# Editing a nanobody against a DUF1902 protein

Our target was a DUF1902 domain-containing protein from Sphingomonadaceae, possibly a single domain of it. The site was a largely hydrophobic surface formed by a helix, a neighbouring strand and the C-terminal tail.

The target sequence: MRESFELKVHLDRDEDTGRWFVSSSDIPGLWLEADNPVALMERIASAAPELIELNLDEIVESCRARQDGVRVKEWKPTARPSIRPVFDSPLELAYV

The starting binder, a 112-residue nanobody: EVQLVESGGGLVQAGGSLRLSCVASGIIISNNVLAWYRQPPGNERDWVATILGDATFYADSVKGRFTVSRDNAKNTLYLQMNSLEPEDTATYYCWDFTNRIWGQGTLVTVSS

Backbone model:
């Protein structure tokens, strides 16, 4: 049985500047931008662990009604969530 | 337990080729964002390549020489390294963004 749940982070592209940014997030306080989606994901990976830990109670409460197939309990470090990026703009726009 | 294990590193002459493997266990990586990083001796860890679904991204220093790929049936991430240069000498690490897990690294040494 899995002991983790999934936090979604939506990434979108600003049409005017071409920069990529976090448009919505299950992680409170995670507002970031970068020149391309790879750079943005690196910044998310750097910032997310602390924000998840600081906001754990809020995250667990928010996930209780939304999690499909995940049993929500007292969350400890050994049952940490995964992060799923959701791309709201086509990746081919991010020429690398 | 979830882990990523790199292999395929070794000593190779400049101009040569190597293929690195990163085998995942305890997780399924088919839909994850995966990357290769490298740490040259005495330096910080640098990004090399990322695979996002079918899209691939490369650092400028390796474009045209390195290819990242994934074999979902084997739950394995690959890095094909061609036209190797001494500057490519480093410990290479795989990284799973989705689960935030690093592998242990595999050493590549490129001699002139």
């Amino acid at each position: 049985m899995r002991e983790s749940f999934e936090l979604k982070v939506h990434l979108d592209r600003d049409e005017d500047t071409g920069r990529w940014f976090v448009s919505s997030s299950d992680i409170p306080g995670l507002w970031l931008e970068a020149d391309n989606p790879v750079a943005l994901m690196e910044r998310i990976a750097s910032a997310a662990p602390e924000l998840i830990e600081l906001n754990l109670d809020e995250i667990v409460e928010s996930c209780r009604a939304r999690q499909d197939g995940v049993r929500v309990k007292e969350w400890k470090p050994t049952a940490r969530p995964s992060i799923r990026p959701v791309f709201d703009s086509p990746l081919e726009l991010a020429y690398v | 337990e979830v882990q990523l294990v790199e292999s395929g590193g070794g000593l190779v002459q400049a101009g040569g080729s190597l293929r690195l493997s990163c085998v995942a266990s305890g997780i399924i990586i088919s839909n994850n964002v995966l990357a290769w990083y490298r740490q040259p001796p005495g330096n910080e860890r640098d990004w090399v390549a990322t695979i996002l679904g079918d899209a691939t991204f490369y650092a400028d220093s390796v474009k045209g020489r390195f290819t990242v790929s994934r074999d979902n049936a084997k739950n394995t991430l690959y890095l094909q390294m061609n036209s190797l240069e001494p500057e490519d000498t480093a410990t290479y690490y795989c990284w799973d963004f989705t689960n935030r897990i690093w592998g242990q690294g595999t050493l590549v040494t490129v001699s002139s």

Numbering runs sequentially along each chain, with no antibody scheme. The target's helix offered V38, M41, E42 and A45, its strand ran from S82 to F87, and its tail included L91 and Y95.

Every structure here was predicted, and every verdict on binding was computed from those models rather than measured. Each candidate was built from the best design so far, the incumbent, and compared with it.

## 1. T50R

We began in CDR2, where the binder's small T50 rested against target V38. With arginine there, the candidate was predicted to bind far more weakly and could not be placed reliably on the target. A long, charged side chain probably fitted poorly against this hydrophobic spot. The starting design remained the incumbent.

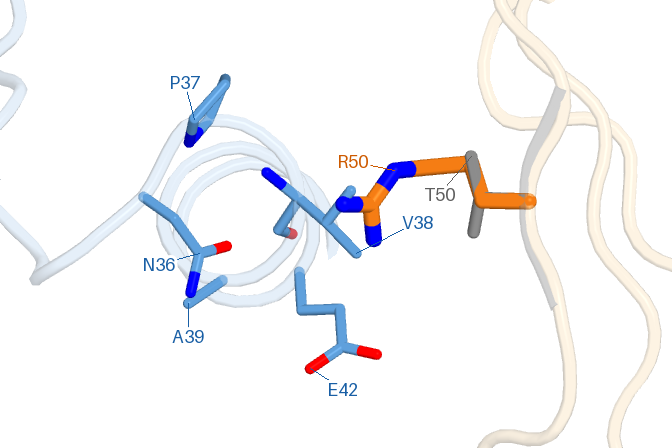
T50R overlaid on the starting pose near target V38 and E42, with the old side chain gray, the new one orange and target residues blue. Each close-up shows one of several predicted models, with close polar atoms joined by dashes; the discussion ignores those that don't recur across predictions.

## 2. F97W

In CDR3, the binder's F97 lay between helix and strand, touching target M41, I44, A45, I83 and P85. Tryptophan came out far ahead in the prediction. It kept those contacts and added a hydrogen bond to the backbone of target M41. The larger ring may have filled the space better while offering an NH that phenylalanine lacks. F97W was carried forward.

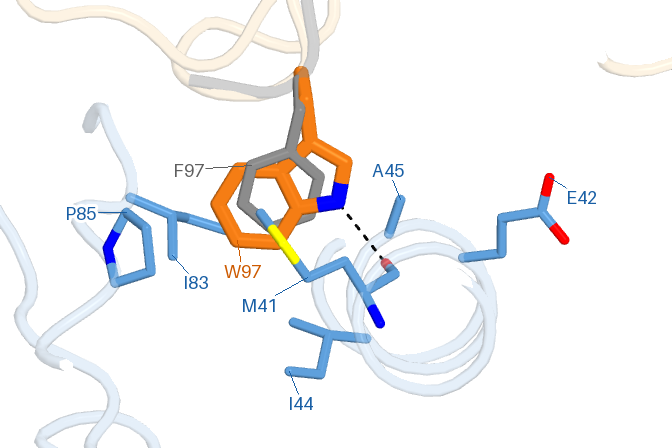
F97W among target M41, I44, A45, I83 and P85.

## 3. W97M

Next, methionine replaced that tryptophan, with its hydrophobic contacts and its bond to target M41. Computed binding fell steeply, and no dependable pose emerged. Methionine is hydrophobic too, but slim and flexible, so the site seemed to need a broad, rigid ring. W97 stayed.

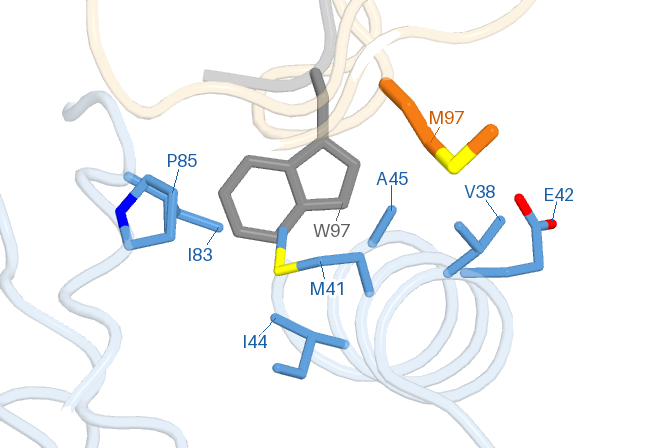
W97M beside target M41, I44, I83 and P85.

## 4. R100F

Further along CDR3, R100 touched target I83 and hydrogen-bonded to the backbone of target P81. The phenylalanine candidate ranked about level with the incumbent. Its ring met target A45, A48, P49, R80 and I83, but the hydrogen bond disappeared, as did the contact between binder W97 and target A45. Gains and losses may have cancelled, and the edit was dropped.

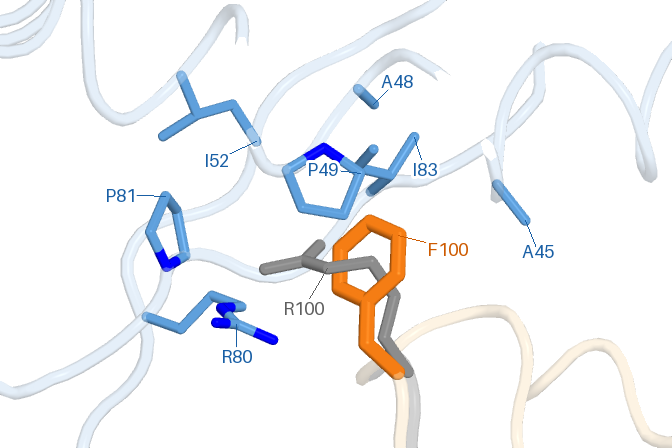
R100F near target A45, P49, R80 and I83.

## 5. L52E

Back in CDR2, L52 nestled against target M41, F87 and L91. Glutamate scored far below the incumbent, leaving the binder's position uncertain. Burying a carboxylate among nonpolar side chains costs it its water and offers no charged partner, which was the likely problem. The edit was discarded.

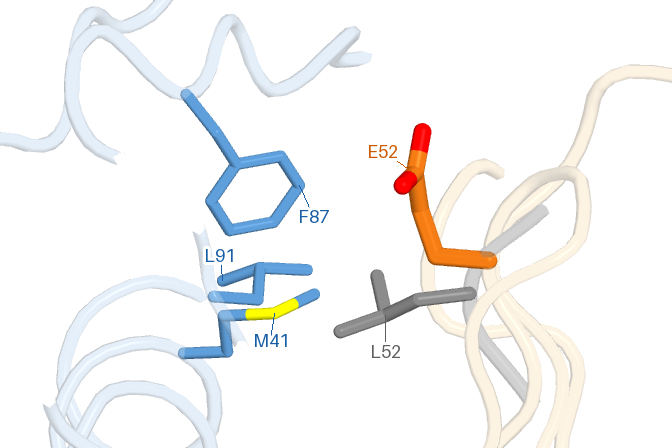
L52E facing target M41, F87 and L91.

## 6. L52V

The same leucine, on target M41, F87 and L91, now became valine. This candidate was predicted to bind more tightly. Valine reached the same residues, and elsewhere binder K63 gained a hydrogen bond to the backbone of target V96. Perhaps the shorter side chain let the binder settle differently, though the local contacts did not explain the gain. L52V joined F97W in the incumbent.

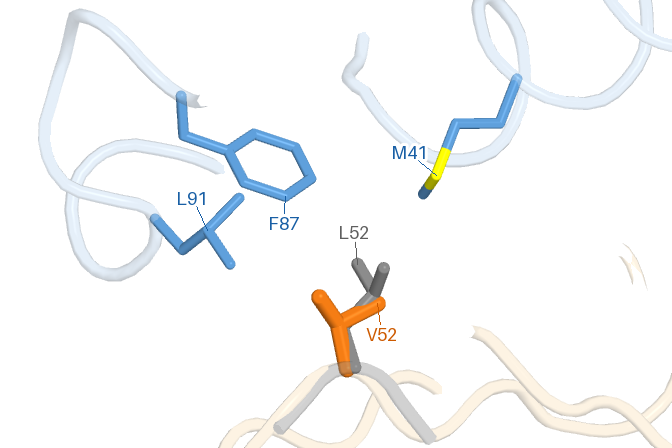
L52V facing target M41, F87 and L91.

## 7. N99G

The binder's N99, in CDR3, hydrogen-bonded to target R80 through its backbone. Removing the side chain left computed binding essentially unchanged. Glycine kept the bond, although binder V52 lost touch with target M41. The asparagine side chain apparently contributed little, and the incumbent stood.

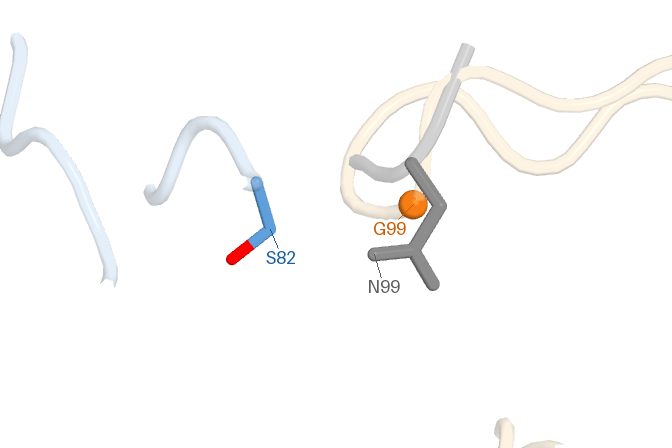
N99G next to target S82.

## 8. N99S

Serine then took the place of that asparagine, the binder's backbone link to target R80. The candidate scored about the same as the incumbent. S99 only grazed target R80 and S82, and binder V52 again slipped off target M41. Even the backbone bond looked dispensable, but the edit was not kept.

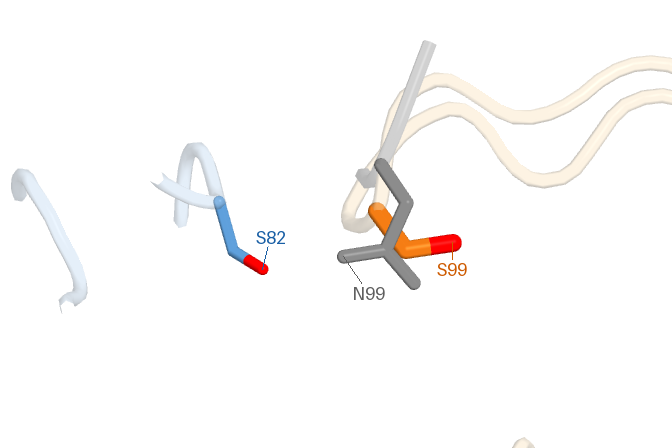
N99S next to target S82.

## 9. T98N+R100L

Here two CDR3 residues changed together. T98 paired backbone to backbone with target I83, while R100 touched target I83 and R80 and hydrogen-bonded to R80 and P81, its positive charge close to that of R80.

The pair came out ahead in the prediction. N98 kept the backbone pairing, added a further hydrogen bond to the backbone of target I83 and packed against that residue. L100 met target A45, P49 and I83 and kept the backbone bond to R80. Elsewhere, binder V33, V52 and K63 let go of target P85, M41 and V96, respectively. A firmer hold on the strand or relief of charge repulsion could have helped, and this comparison could not separate them. Both edits were carried forward.

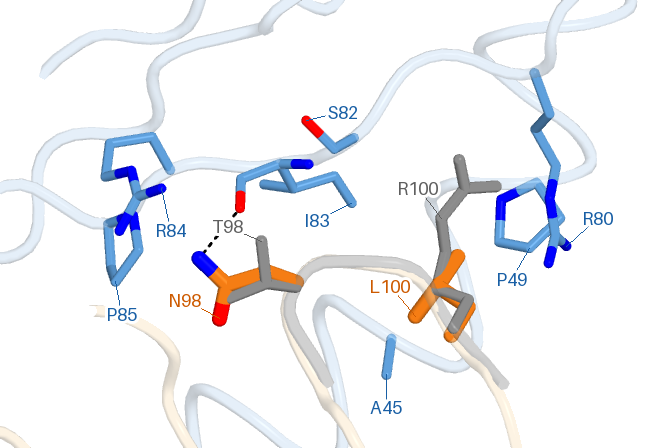
T98N+R100L near target A45, P49, R80 and I83.

## 10. N99L+L100Y

Binder N99 and L100 both made backbone bonds to target R80, and L100 also lay on target A45, P49 and I83. Enlarging both made little difference to the ranking. The backbone bonds survived, L99 touched target S82, and Y100 spread over target P49, I52, R80 and I83 while bonding to the backbone of P81. More contact brought no predicted benefit, so neither edit was retained.

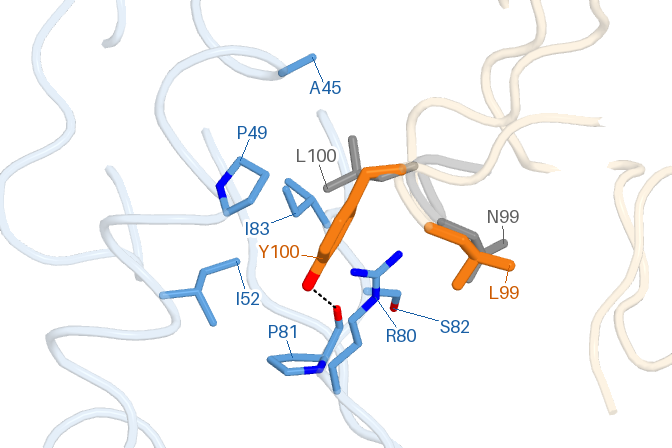
N99L+L100Y near target P49, I52, R80, S82 and I83.

## 11. V52L+W97F

This candidate restored two starting residues. Binder V52 had been touching target F87 and L91, and W97 had been on target M41, I44, I83 and P85, with its hydrogen bond to M41.

The prediction came out roughly even. L52 reached target M41 again, while F97 lost the hydrogen bond but picked up target A45. The contacts did not explain why undoing two earlier gains cost so little. Those gains may have depended on the surrounding sequence, which now included N98 and L100. The incumbent kept V52 and W97.

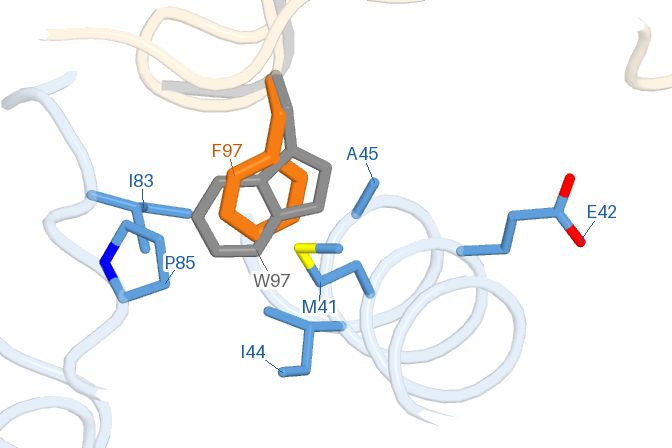
The W97F edit among target M41, I44, A45, I83 and P85.

## 12. T50G+F57N

In CDR2, T50 touched target V38, and F57 bridged target V38, L91 and Y95. With glycine and asparagine in their places, the candidate ranked far worse. G50 made no lasting contact, N57 reached only target V96, and binder A55 came away from target L91. Uncovering this hydrophobic patch probably caused the drop, though neither edit alone could be blamed. Both were discarded.

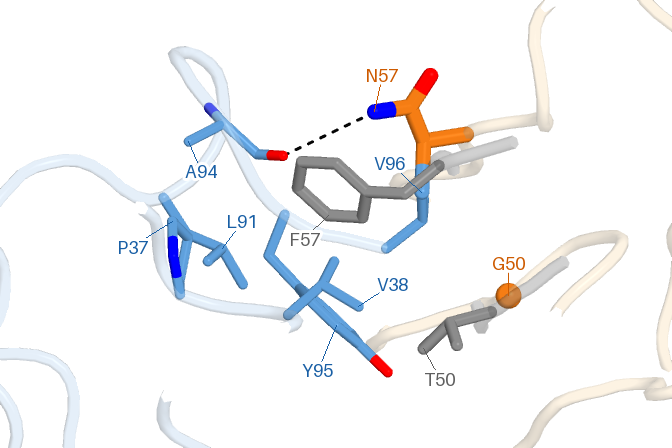
T50G+F57N near target V38, L91, Y95 and V96.

## 13. L100F

We returned to binder L100, on target A45, P49 and I83 with a backbone bond to R80. Phenylalanine was predicted to bind about as tightly. It added target A48 and I52 but lost that bond. Binder V33, V52 and W97 gained contacts, while T50 and A55 lost theirs. The interface seemed to rearrange without net benefit, and leucine stayed.

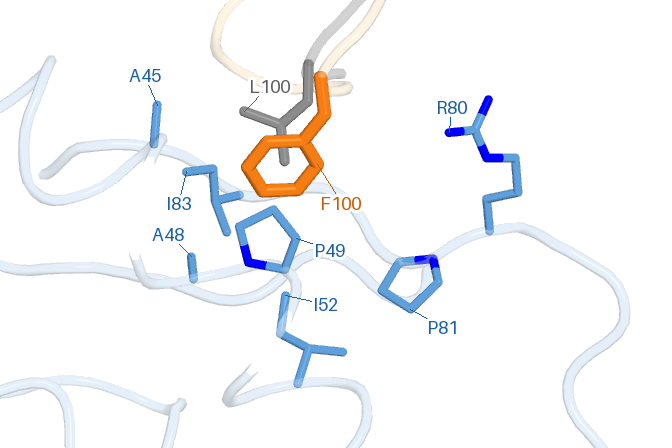
L100F near target A45, A48, P49, I52 and I83.

## 14. L100R

Arginine then went back in for the leucine that lay on target A45, P49 and I83. Computed binding held about steady. R100 resumed its contacts with target R80, P81 and I83, like charges included, and binder W97 regained target A45.

The incumbent stood, but we learned something about candidate 9. Since R100L could be undone at no evident cost, T98N was the likelier source of that gain.

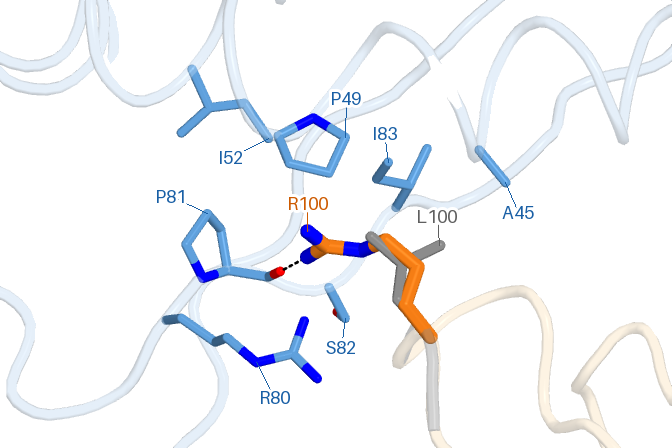
L100R near target R80, P81 and I83.

## 15. F57H

Now binder F57, spanning target V38, L91 and Y95, changed on its own. Histidine scored below the incumbent. It touched target V38 and L93, and binder T56 gained a backbone pairing with target A94. However, binder T50, A55 and N99 lost their holds on target V38, L91 and R80, respectively. A smaller, more polar ring probably covered the patch less well, so F57 remained.

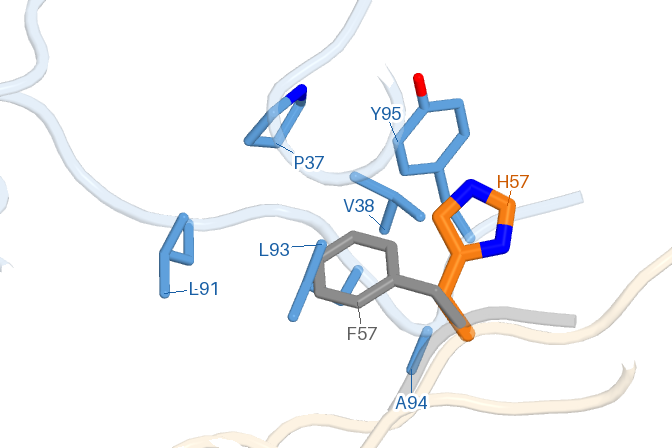
F57H near target V38, L91, L93 and Y95.

## 16. N32K

In CDR1, N32 hydrogen-bonded to target R84. The lysine candidate ranked alongside the incumbent, even though K32 found no stable partner. The bond was probably worth little, as is common where water can substitute. The edit was not adopted.

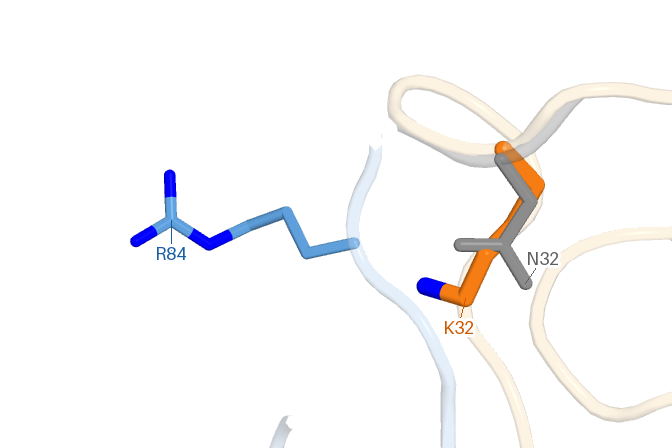
N32K near target R84.

## 17. N31Q

Its neighbour in the binder, N31, made a backbone hydrogen bond to target R84. Lengthening it to glutamine brought no clear change in computed binding. Q31 had no persistent contact with the target, suggesting that this bond was also expendable. The incumbent was unchanged.

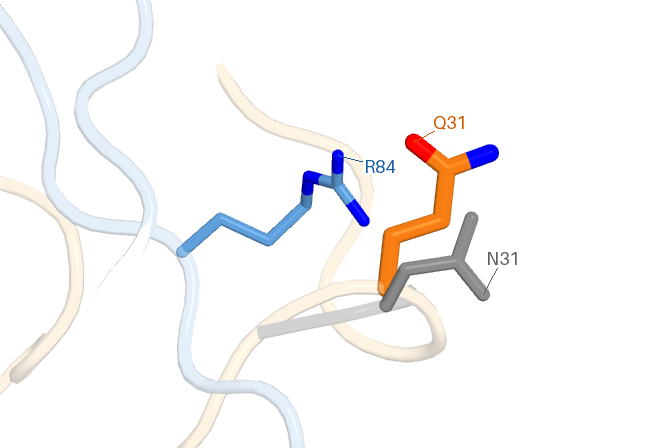
N31Q near target R84.

## 18. N31H

Histidine was also tried in place of N31, with its backbone bond to target R84. The candidate scored on a par with the incumbent. Like glutamine, H31 did not stay in touch with the target, so this part of CDR1 appeared to carry little load. N31 stayed.

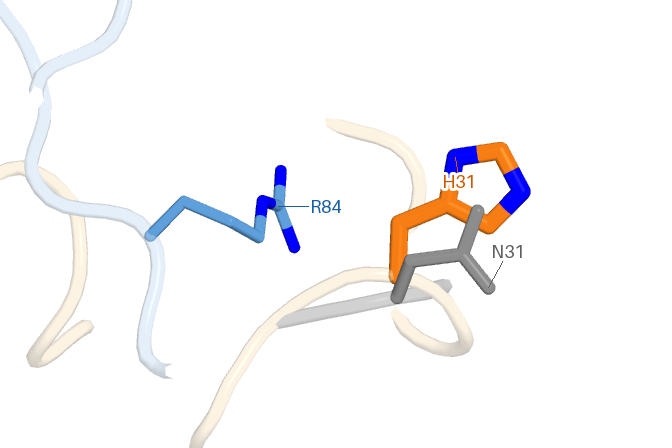
N31H near target R84.

## What this target wanted from a binder

The best design was candidate 9, carrying L52V+F97W+T98N+R100L. It ranked far better than the start, and its interface was predicted with confidence.

Its sequence: EVQLVESGGGLVQAGGSLRLSCVASGIIISNNVLAWYRQPPGNERDWVATIVGDATFYADSVKGRFTVSRDNAKNTLYLQMNSLEPEDTATYYCWDWNNLIWGQGTLVTVSS

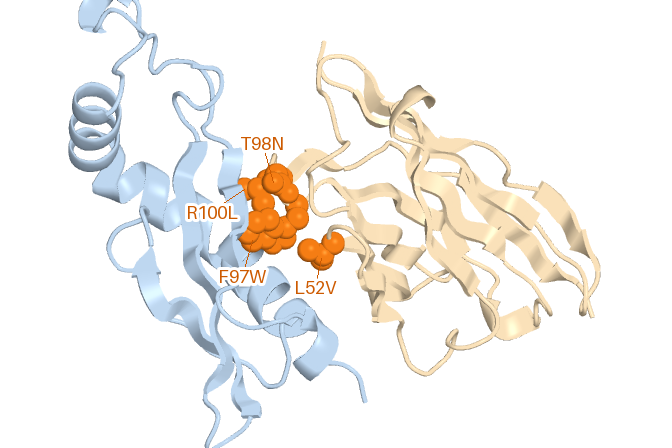
The final complex, with the target pale blue, the binder pale orange and side chains that differ from the start as orange spheres.

The predictions favored an aromatic ring at binder position 97, between the target's helix and strand. Tryptophan brought a large gain, although phenylalanine did about as well in a later background that also restored L52. Next door they favored asparagine at 98, bonding to the backbone of target I83.

In CDR2, they favored an aliphatic residue at 52 against target F87 and L91, the small threonine at 50 against V38, and phenylalanine at 57 across V38, L91 and Y95. The binder's framework residues Y37 and W47 met target E42 and V38, but were never edited. Binder positions 31, 32, 99 and 100 tolerated every replacement tried.

What the predictions disfavored was a charged side chain at 50 or 52, a flexible chain in place of the ring at 97, and a smaller, more polar residue at 57. Above all, they favored keeping the target's hydrophobic surface covered with nonpolar side chains that fit it.